# Nanobody design against a bacterial recombinase

Target, a bacterial recombinase (possibly a single domain): MKSRSPTKVETAWMAKLTELGCCVCWREYDVHTPTEIHHIDGKTKPEAHLKTIGLCYRHHREGVNNDRYVSRHPFKREFEKRYGTESSLLNWTRQQFE

Starting nanobody, numbered sequentially along the chain: QVQLVESGGGLVQAGGSLRLSCTASGRTSDLFRMAWFRQAPGKEREFLATVLWATGNAYYMDSVKGRFTISRDKGKNTVYLQMDSLKPEDTAVYYCTAHLRSNLRKRYWGQGTQVTVSS

A model of the two together, with the target as the first chain:
């Protein structure tokens, strides 16, 4: 099943994520880092582009799992154990814009 | 550019309370978030709590959750740290910090205020 192009609302949401930076870096260190968009429920479901968070390269896909940090890809279970579920990170991210 | 000035530090007995203040001056219309850190002798600097400037929403590290409360007063450009149930382990220099919307990569620091908790 193919992902679809984001709507105007979804594009605005993802622009906010890009400006905010990595949600893990904010929660863990209170610091801004440049971010990538991560779809927590994949790209094909309705509202997939609203179920997104910002993760820096390190926390998103560098592929590291050690004492200092864990990358979401490929270590989802370890990532969520350390930083909270992806749904909780999404909820936290939404609260930055209330 | 913002300047941050902490106050309210001092000597307090274990179990006591203390309220720190930090007043921002300069480009305060651009404030995004303010936070408190501390550094005890021989230890690394520790992040404690942050408050979003626009909403007042607060977030805490587990080490202080339930004992410390961060809040802000936009009219006075001031952030507060209410510290209750103080322990000797809370002895440290406490630093106020800020980020501005115009440059989220830059953290501004105050000079710090000493808190000493006696047993």
């Amino acid at each position: 099943m193919k992902s679809r192009s984001p709507t105007k609302v979804e594009t605005a949401w993802m622009a906010k994520l890009t400006e905010l930076g990595c949600c893990v870096c904010w929660r863990e260190y209170d610091v801004h880092t440049p971010t990538e968009i991560h779809h927590i429920d994949g790209k094909t479901k309705p509202e997939a582009h609203l179920k997104t968070i910002g993760l820096c390269y390190r926390h998103h896909r560098e592929g590291v799992n050690n004492d200092r940090y864990v990358s979401r890809h490929p270590f989802k279970r370890e990532f969520e154990k350390r930083y909270g579920t992806e749904s909780s990170l999404l909820n936290w991210t939404r609260q930055q814009f209330e | 550019q913002v300047q941050l000035v902490e106050s309210g530090g001092g000597l307090v007995q274990a179990g006591g309370s203390l309220r720190l203040s930090c007043t921002a001056s300069g480009r305060t219309s651009d404030l995004f978030r303010m936070a408190w850190f501390r550094q005890a002798p021989g230890k690394e600097r520790e992040f404690l709590a942050t408050v979003l400037w626009a909403t007042g929403n607060a977030y805490y590290m587990d080490s202080v959750k339930g004992r410390f409360t961060i809040s802000r007063d936009k009219g006075k450009n001031t952030v507060y740290l209410q510290m209750d149930s103080l322990k000797p382990e809370d002895t440290a220099v406490y630093y106020c910090t800020a980020h501005l919307r115009s440059n989220l990569r830059k953290r501004y620091w105050g000079q710090g205020t000493q808190v000493t908790v006696s047993s």

All structures here were computed, and every statement about binding comes from a prediction rather than a measurement.

## Around the target's Asp30 and His32

The first variant combined Ala35→Tyr in the binder's CDR1 with Thr97→Arg in CDR3, replacing small residues that grazed the target's Asp30. Predicted affinity decreased sharply. No reliable complex emerged, possibly because one or both larger side chains crowded Asp30.

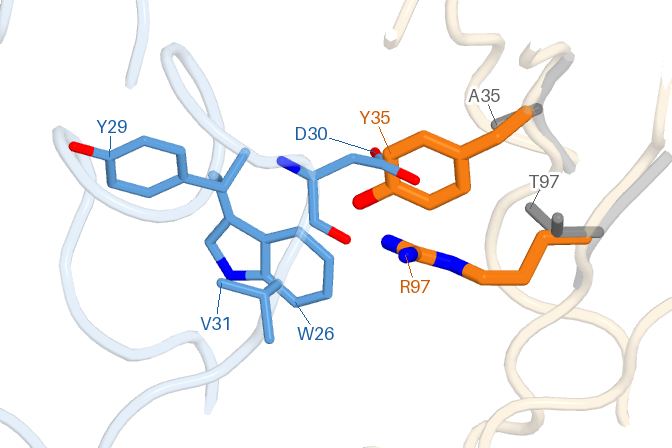
Ala35→Tyr and Thr97→Arg near target Asp30, laid onto the earlier pose, with old side chains gray, new ones orange and target residues blue. These views use one predicted model apiece and draw its polar contacts as dashes; the description keeps to bonds found in a majority of the models.

Leu104→His changed a CDR3 residue that rested against the target's His32. The modelled interaction became much weaker. The histidine still met target His32, and it packed against and hydrogen-bonded to target Glu19, using that residue's backbone for the bond. This bond may not have repaid the cost of burying a more polar side chain.

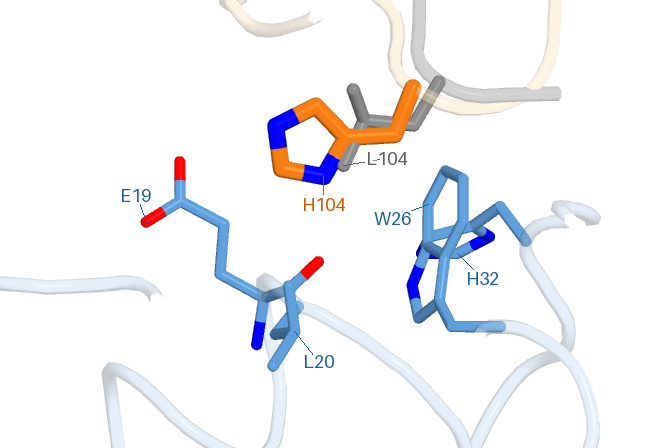
Leu104→His with target Glu19, Leu20, Trp26 and His32.

## The CDR2 face

Binder Tyr59 lay against the target's Trp92 and Gln96, hydrogen-bonding to the latter. With Tyr59→Trp, predicted affinity was about the same, and tyrosine stayed. The tryptophan instead leaned on target Arg27 and bonded to its backbone, apparently an even exchange.

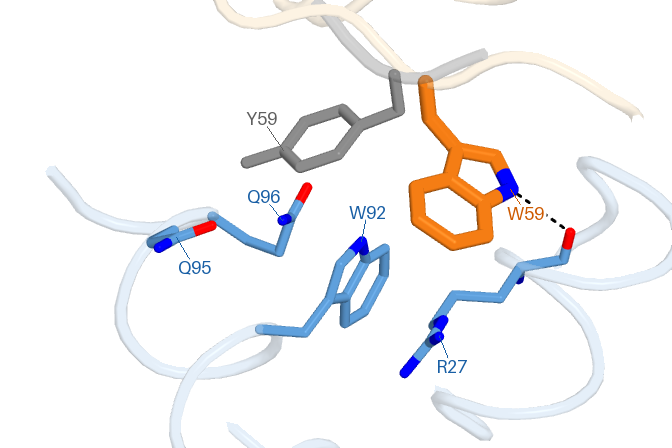
Tyr59→Trp with target Arg27, Trp92, Gln95 and Gln96.

Thr50→Asn replaced a binder hydrogen-bond partner of the target's Asp30. The mutation was predicted to impair binding. Asparagine kept that bond and packed against Asp30, but binder Tyr59 shifted toward target Arg27, losing its Trp92 contact and Gln96 bond. The cost may have come from this rearrangement.

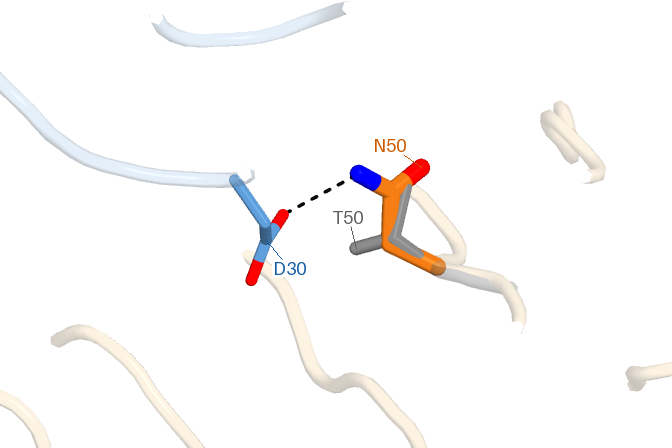
Thr50→Asn with target Asp30.

Binder Thr55 sat against Glu98, the target's last residue. After Thr55→Glu, the nanobody was far less likely to bind, by the model. The two negative charges lay close together and probably repelled each other, and binder Tyr59 lost its bond to target Gln96.

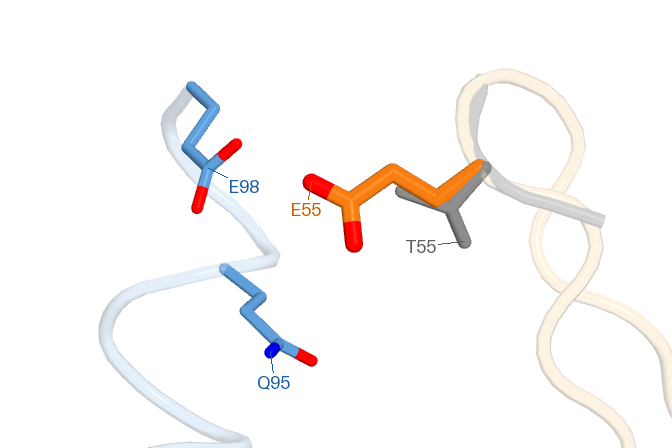
Thr55→Glu with target Gln95 and Glu98, the old binder laid onto the new pose.

## CDR3 and its neighbouring loops

Leu104→Phe and Arg105→Glu came together in CDR3, where the leucine contacted target His32 and the arginine brushed His32 and Pro34. Predicted affinity fell steeply. The model found no dependable arrangement, and the added bulk could not be separated from the charge reversal as a cause.

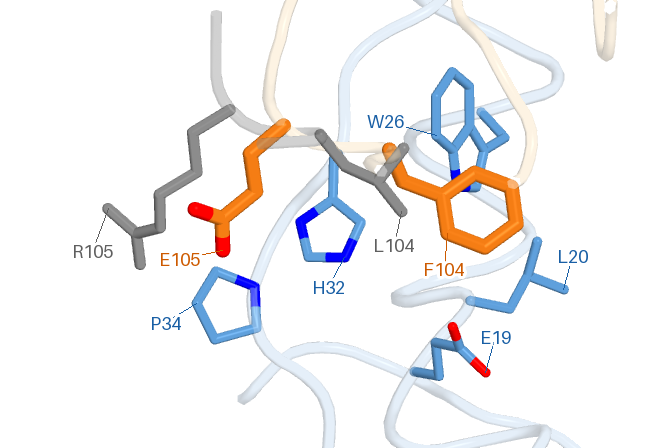
Leu104→Phe and Arg105→Glu with target Glu19, Leu20, Trp26, His32 and Pro34.

The next variant paired Thr55→Val, beside the target's Glu98, with His99→Tyr, at a CDR3 position resting on target Trp26. Predicted affinity increased, and this variant became the current lead. Valine kept the Glu98 contact, while tyrosine stayed on Trp26 and added a hydrogen bond to the backbone of target Asp30. Binder Arg107 lost its salt bridge to Asp30. The tyrosine's longer reach could explain the gain, but neither mutation was tested alone.

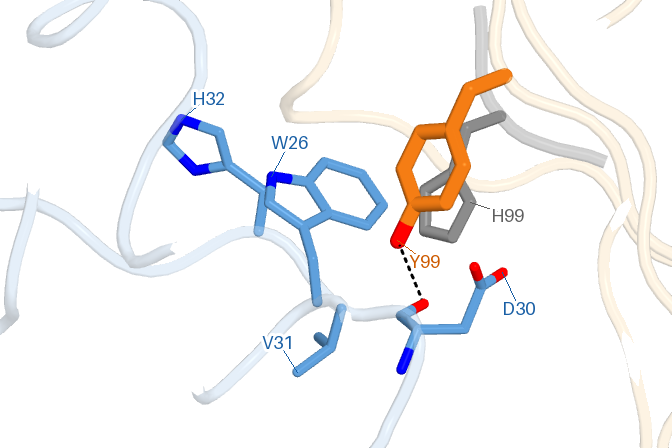
His99→Tyr with target Trp26, Asp30, Val31 and His32.

In the current lead, CDR3's Arg107 still hydrogen-bonded to the backbone of target Asp30. Arg107→Phe was predicted to impair binding severely. The complex could not be placed reliably, plausibly because phenylalanine offers neither a side-chain hydrogen-bond donor nor a positive charge to this acidic loop.

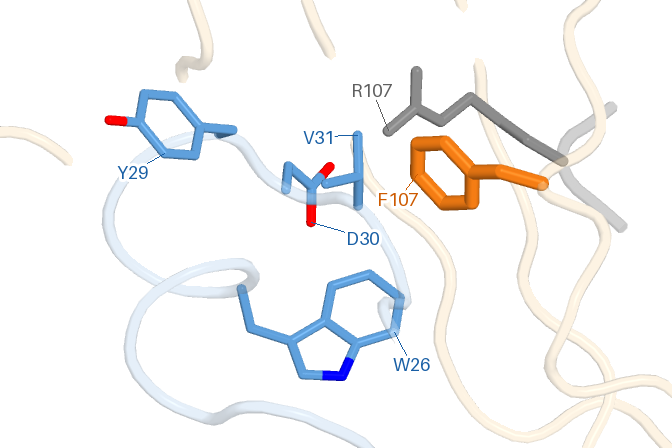
Arg107→Phe with target Trp26, Tyr29, Asp30 and Val31.

Leu52→Tyr enlarged a CDR2 residue that packed against the target's Gln96. Predicted affinity was much lower. No convincing binding mode was found, suggesting too little room there for the ring.

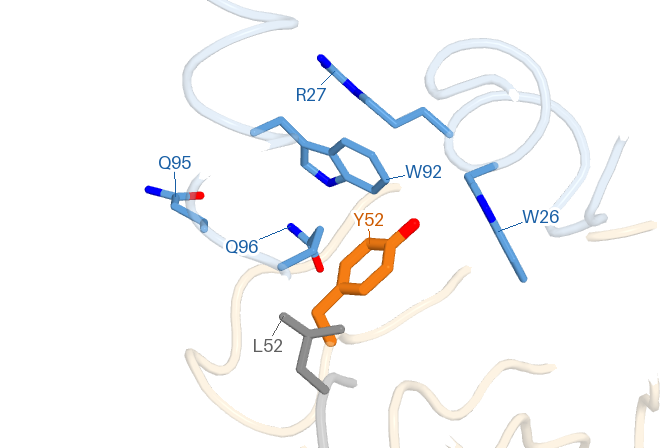
Leu52→Tyr with target Trp26, Arg27, Trp92, Gln95 and Gln96.

Phe32→Tyr in CDR1 was combined with Tyr59→Phe in CDR2. The original phenylalanine touched target Leu20, while the original tyrosine lay on target Trp92 and hydrogen-bonded to Gln95 and Gln96. The modelled interaction weakened greatly. Binder Tyr32 only skimmed target Leu20 and Gln96, and Phe59 scarcely reached Trp92. Removing the hydroxyl at 59 eliminated its bonds, a plausible cause, though the pairing left this unproven.

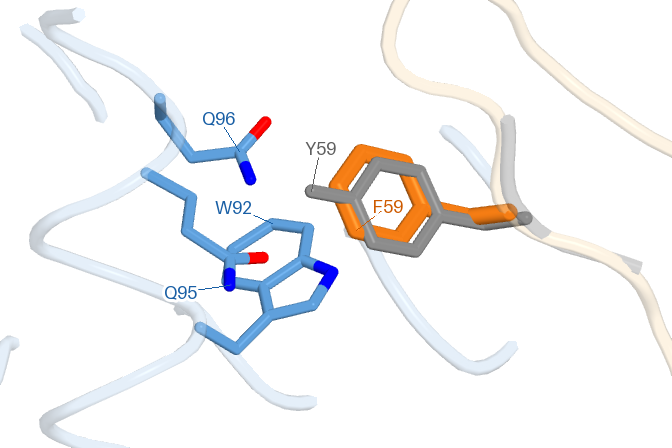
Tyr59→Phe with target Trp92, Gln95 and Gln96.

Ala54→Ser altered a CDR2 residue with no consistent target contact, and it came with Leu104→Pro, whose leucine now touched both Leu20 and His32 of the target. By the model, this variant was much less likely to bind. It gave no trustworthy complex. Proline may have distorted CDR3 and removed useful packing, although serine's part was unknown.

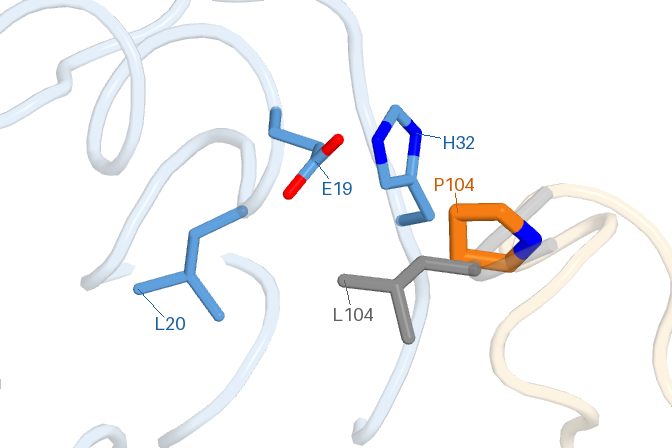
Leu104→Pro with target Glu19, Leu20 and His32.

Ala35→Ile revisited the CDR1 alanine at the edge of target Asp30. Predicted affinity dropped a long way. As with the variant carrying tyrosine here, the model settled on no clear pose, so this position probably had little spare room.

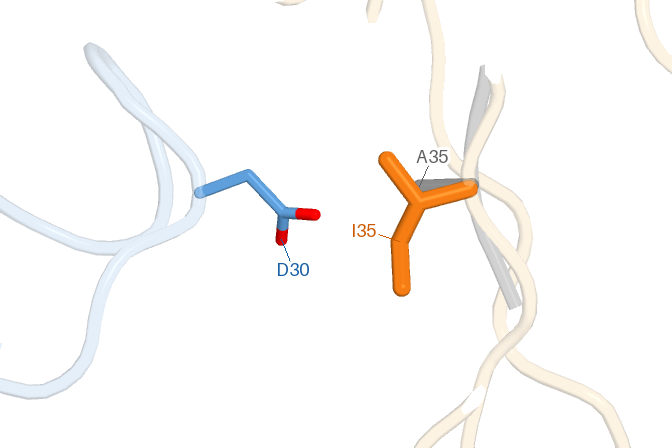
Ala35→Ile with target Asp30.

## The target's C-terminal end and Trp26

Asn57→Arg lengthened a CDR2 side chain that made only glancing contact with the target's Gln95 and Glu98. It was predicted to improve binding and joined Val55 and Tyr99 in the current lead. The arginine packed along Gln95 and formed a salt bridge with Glu98, while binder Arg107 gained contact with target Val31. A long, positive side chain seemed well suited to this acidic end.

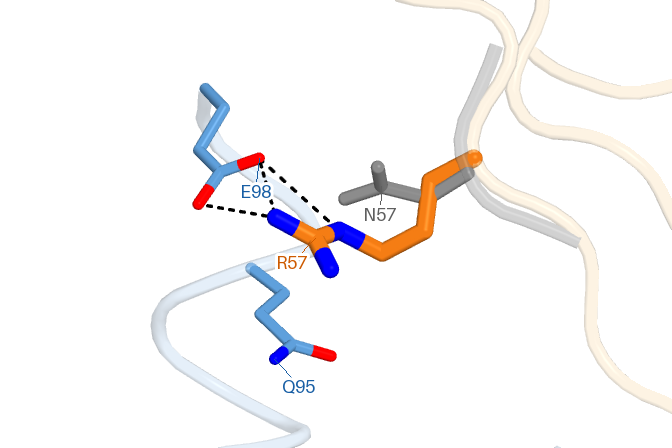
Asn57→Arg with target Gln95 and Glu98.

Arg33→Ser and Arg57→Leu were then made together. CDR1's Arg33 lay on target Trp26, formed a salt bridge with Asp30 and hydrogen-bonded to Gln96, while binder Arg57 engaged target Gln95 and Glu98. Predicted affinity decreased drastically. No credible complex formed, perhaps because both acidic sites had lost a positive partner.

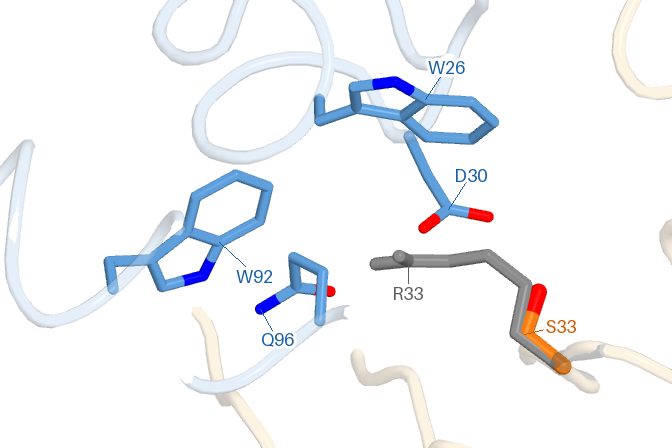
Arg33→Ser with target Trp26, Asp30, Trp92 and Gln96, the variant laid onto the earlier pose.

Arg57→Tyr put an aromatic ring in place of the binder's salt bridge to target Glu98. The modelled interaction got weaker. Tyrosine packed against target Gln95 and Glu98 and hydrogen-bonded to the latter, but a neutral bond was probably a poorer match than a charge pair. Binder Arg107 also traded its contact with target Val31 for a salt bridge to Asp30.

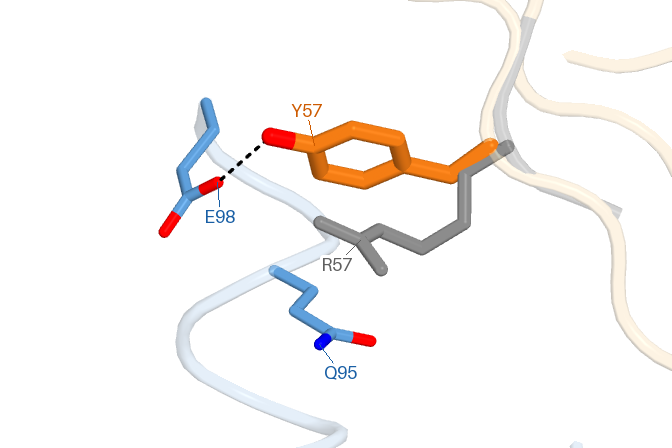
Arg57→Tyr with target Gln95 and Glu98.

Tyr99→Asn and Leu104→Asn changed CDR3 residues that had engaged the target's Trp26 and Asp30, and its Leu20 and His32, respectively. Predicted affinity was far lower. Binder Asn99 hardly reached its former partners, and Asn104 moved onto target Trp26 and bonded to the Glu19 backbone. Binder Arg107 again swapped target Val31 for the Asp30 salt bridge. The small polar side chains probably covered this partly hydrophobic surface poorly.

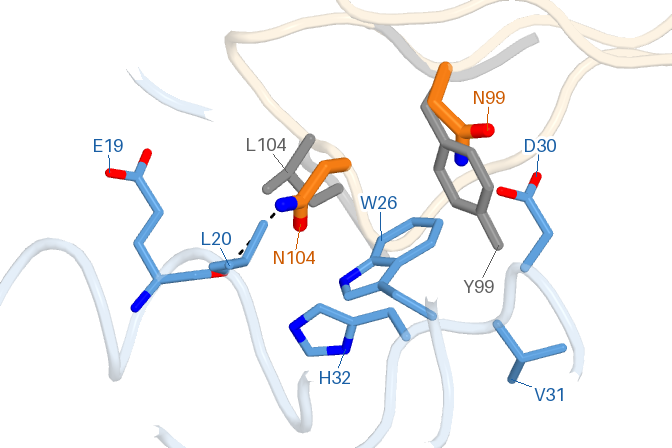
Tyr99→Asn and Leu104→Asn with target Glu19, Leu20, Trp26, Asp30, Val31 and His32.

Arg33→Ile replaced only the binder arginine linking target Trp26, Asp30 and Gln96. The mutation was predicted to impair binding heavily. The model could not position the nanobody with confidence, suggesting that hydrophobic bulk was no substitute for arginine's reach and charge.

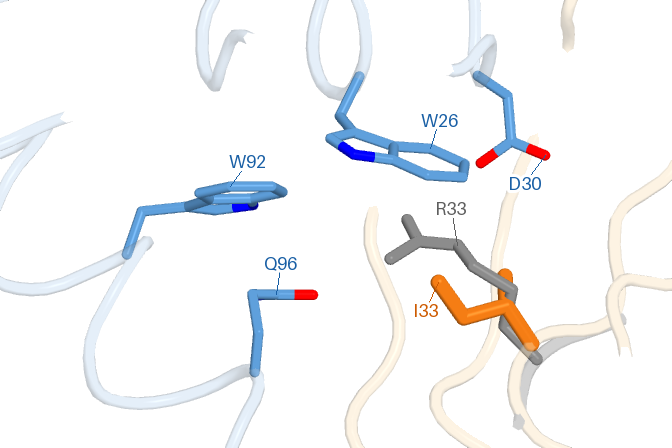
Arg33→Ile with target Trp26, Asp30, Trp92 and Gln96, the variant laid onto the earlier pose.

Phe32→Tyr, at the binder's contact with target Leu20, was also tried alone. Predicted affinity was essentially unchanged, and phenylalanine was kept. The tyrosine exchanged that packing for a hydrogen bond to the backbone of target Gln96. This pointed to Tyr59→Phe as the likelier problem in the earlier pair, although that variant had lacked Arg57.

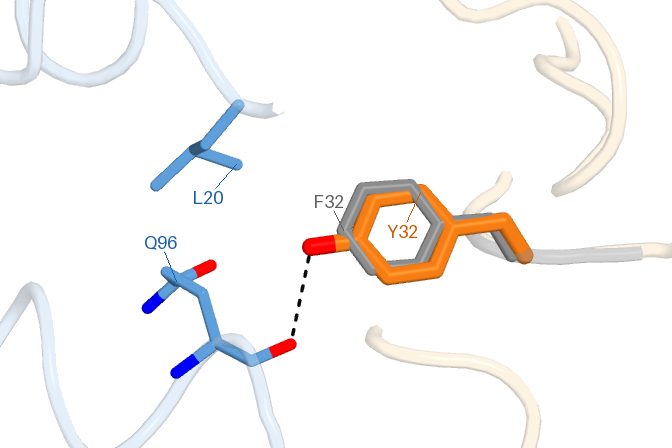
Phe32→Tyr with target Leu20 and Gln96.

## The whole interface

The best design carried Thr55→Val, Asn57→Arg and His99→Tyr. Its predicted affinity was far higher than that of the starting nanobody, and its interface was modelled with confidence.

Final sequence: QVQLVESGGGLVQAGGSLRLSCTASGRTSDLFRMAWFRQAPGKEREFLATVLWAVGRAYYMDSVKGRFTISRDKGKNTVYLQMDSLKPEDTAVYYCTAYLRSNLRKRYWGQGTQVTVSS

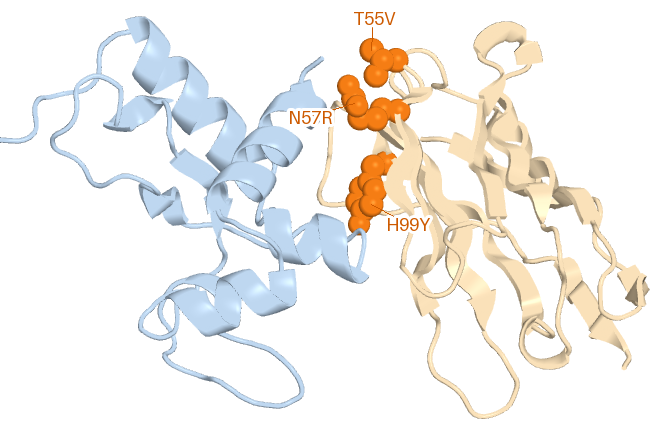
The final complex, with the target pale blue, the binder pale orange and side chains that differ from the start as orange spheres.

The predictions favored a binder that surrounded the target's Asp30 with positive and polar groups: Arg33 for a salt bridge, Thr50 for a hydrogen bond, and Tyr99 and Arg107 for bonds to its backbone. Framework Phe37 and Phe47 packed around the same site but were never varied. Binder Arg33 and Tyr99 also covered target Trp26, and Leu104 suited target Leu20 and His32.

At the target's C-terminal end, the predictions favored arginine at binder position 57 and an uncharged residue at 55, both facing Glu98, with leucine at 52 against Gln96. Binder position 59 appeared to need an aromatic side chain able to hydrogen-bond, while 32 accepted phenylalanine or tyrosine.

The changes to avoid, by the model, were extra bulk at binder positions 35 and 52, asparagine at 50, negative charge at 55, polar replacements for Leu104, and loss of the arginines at 33, 57 or 107.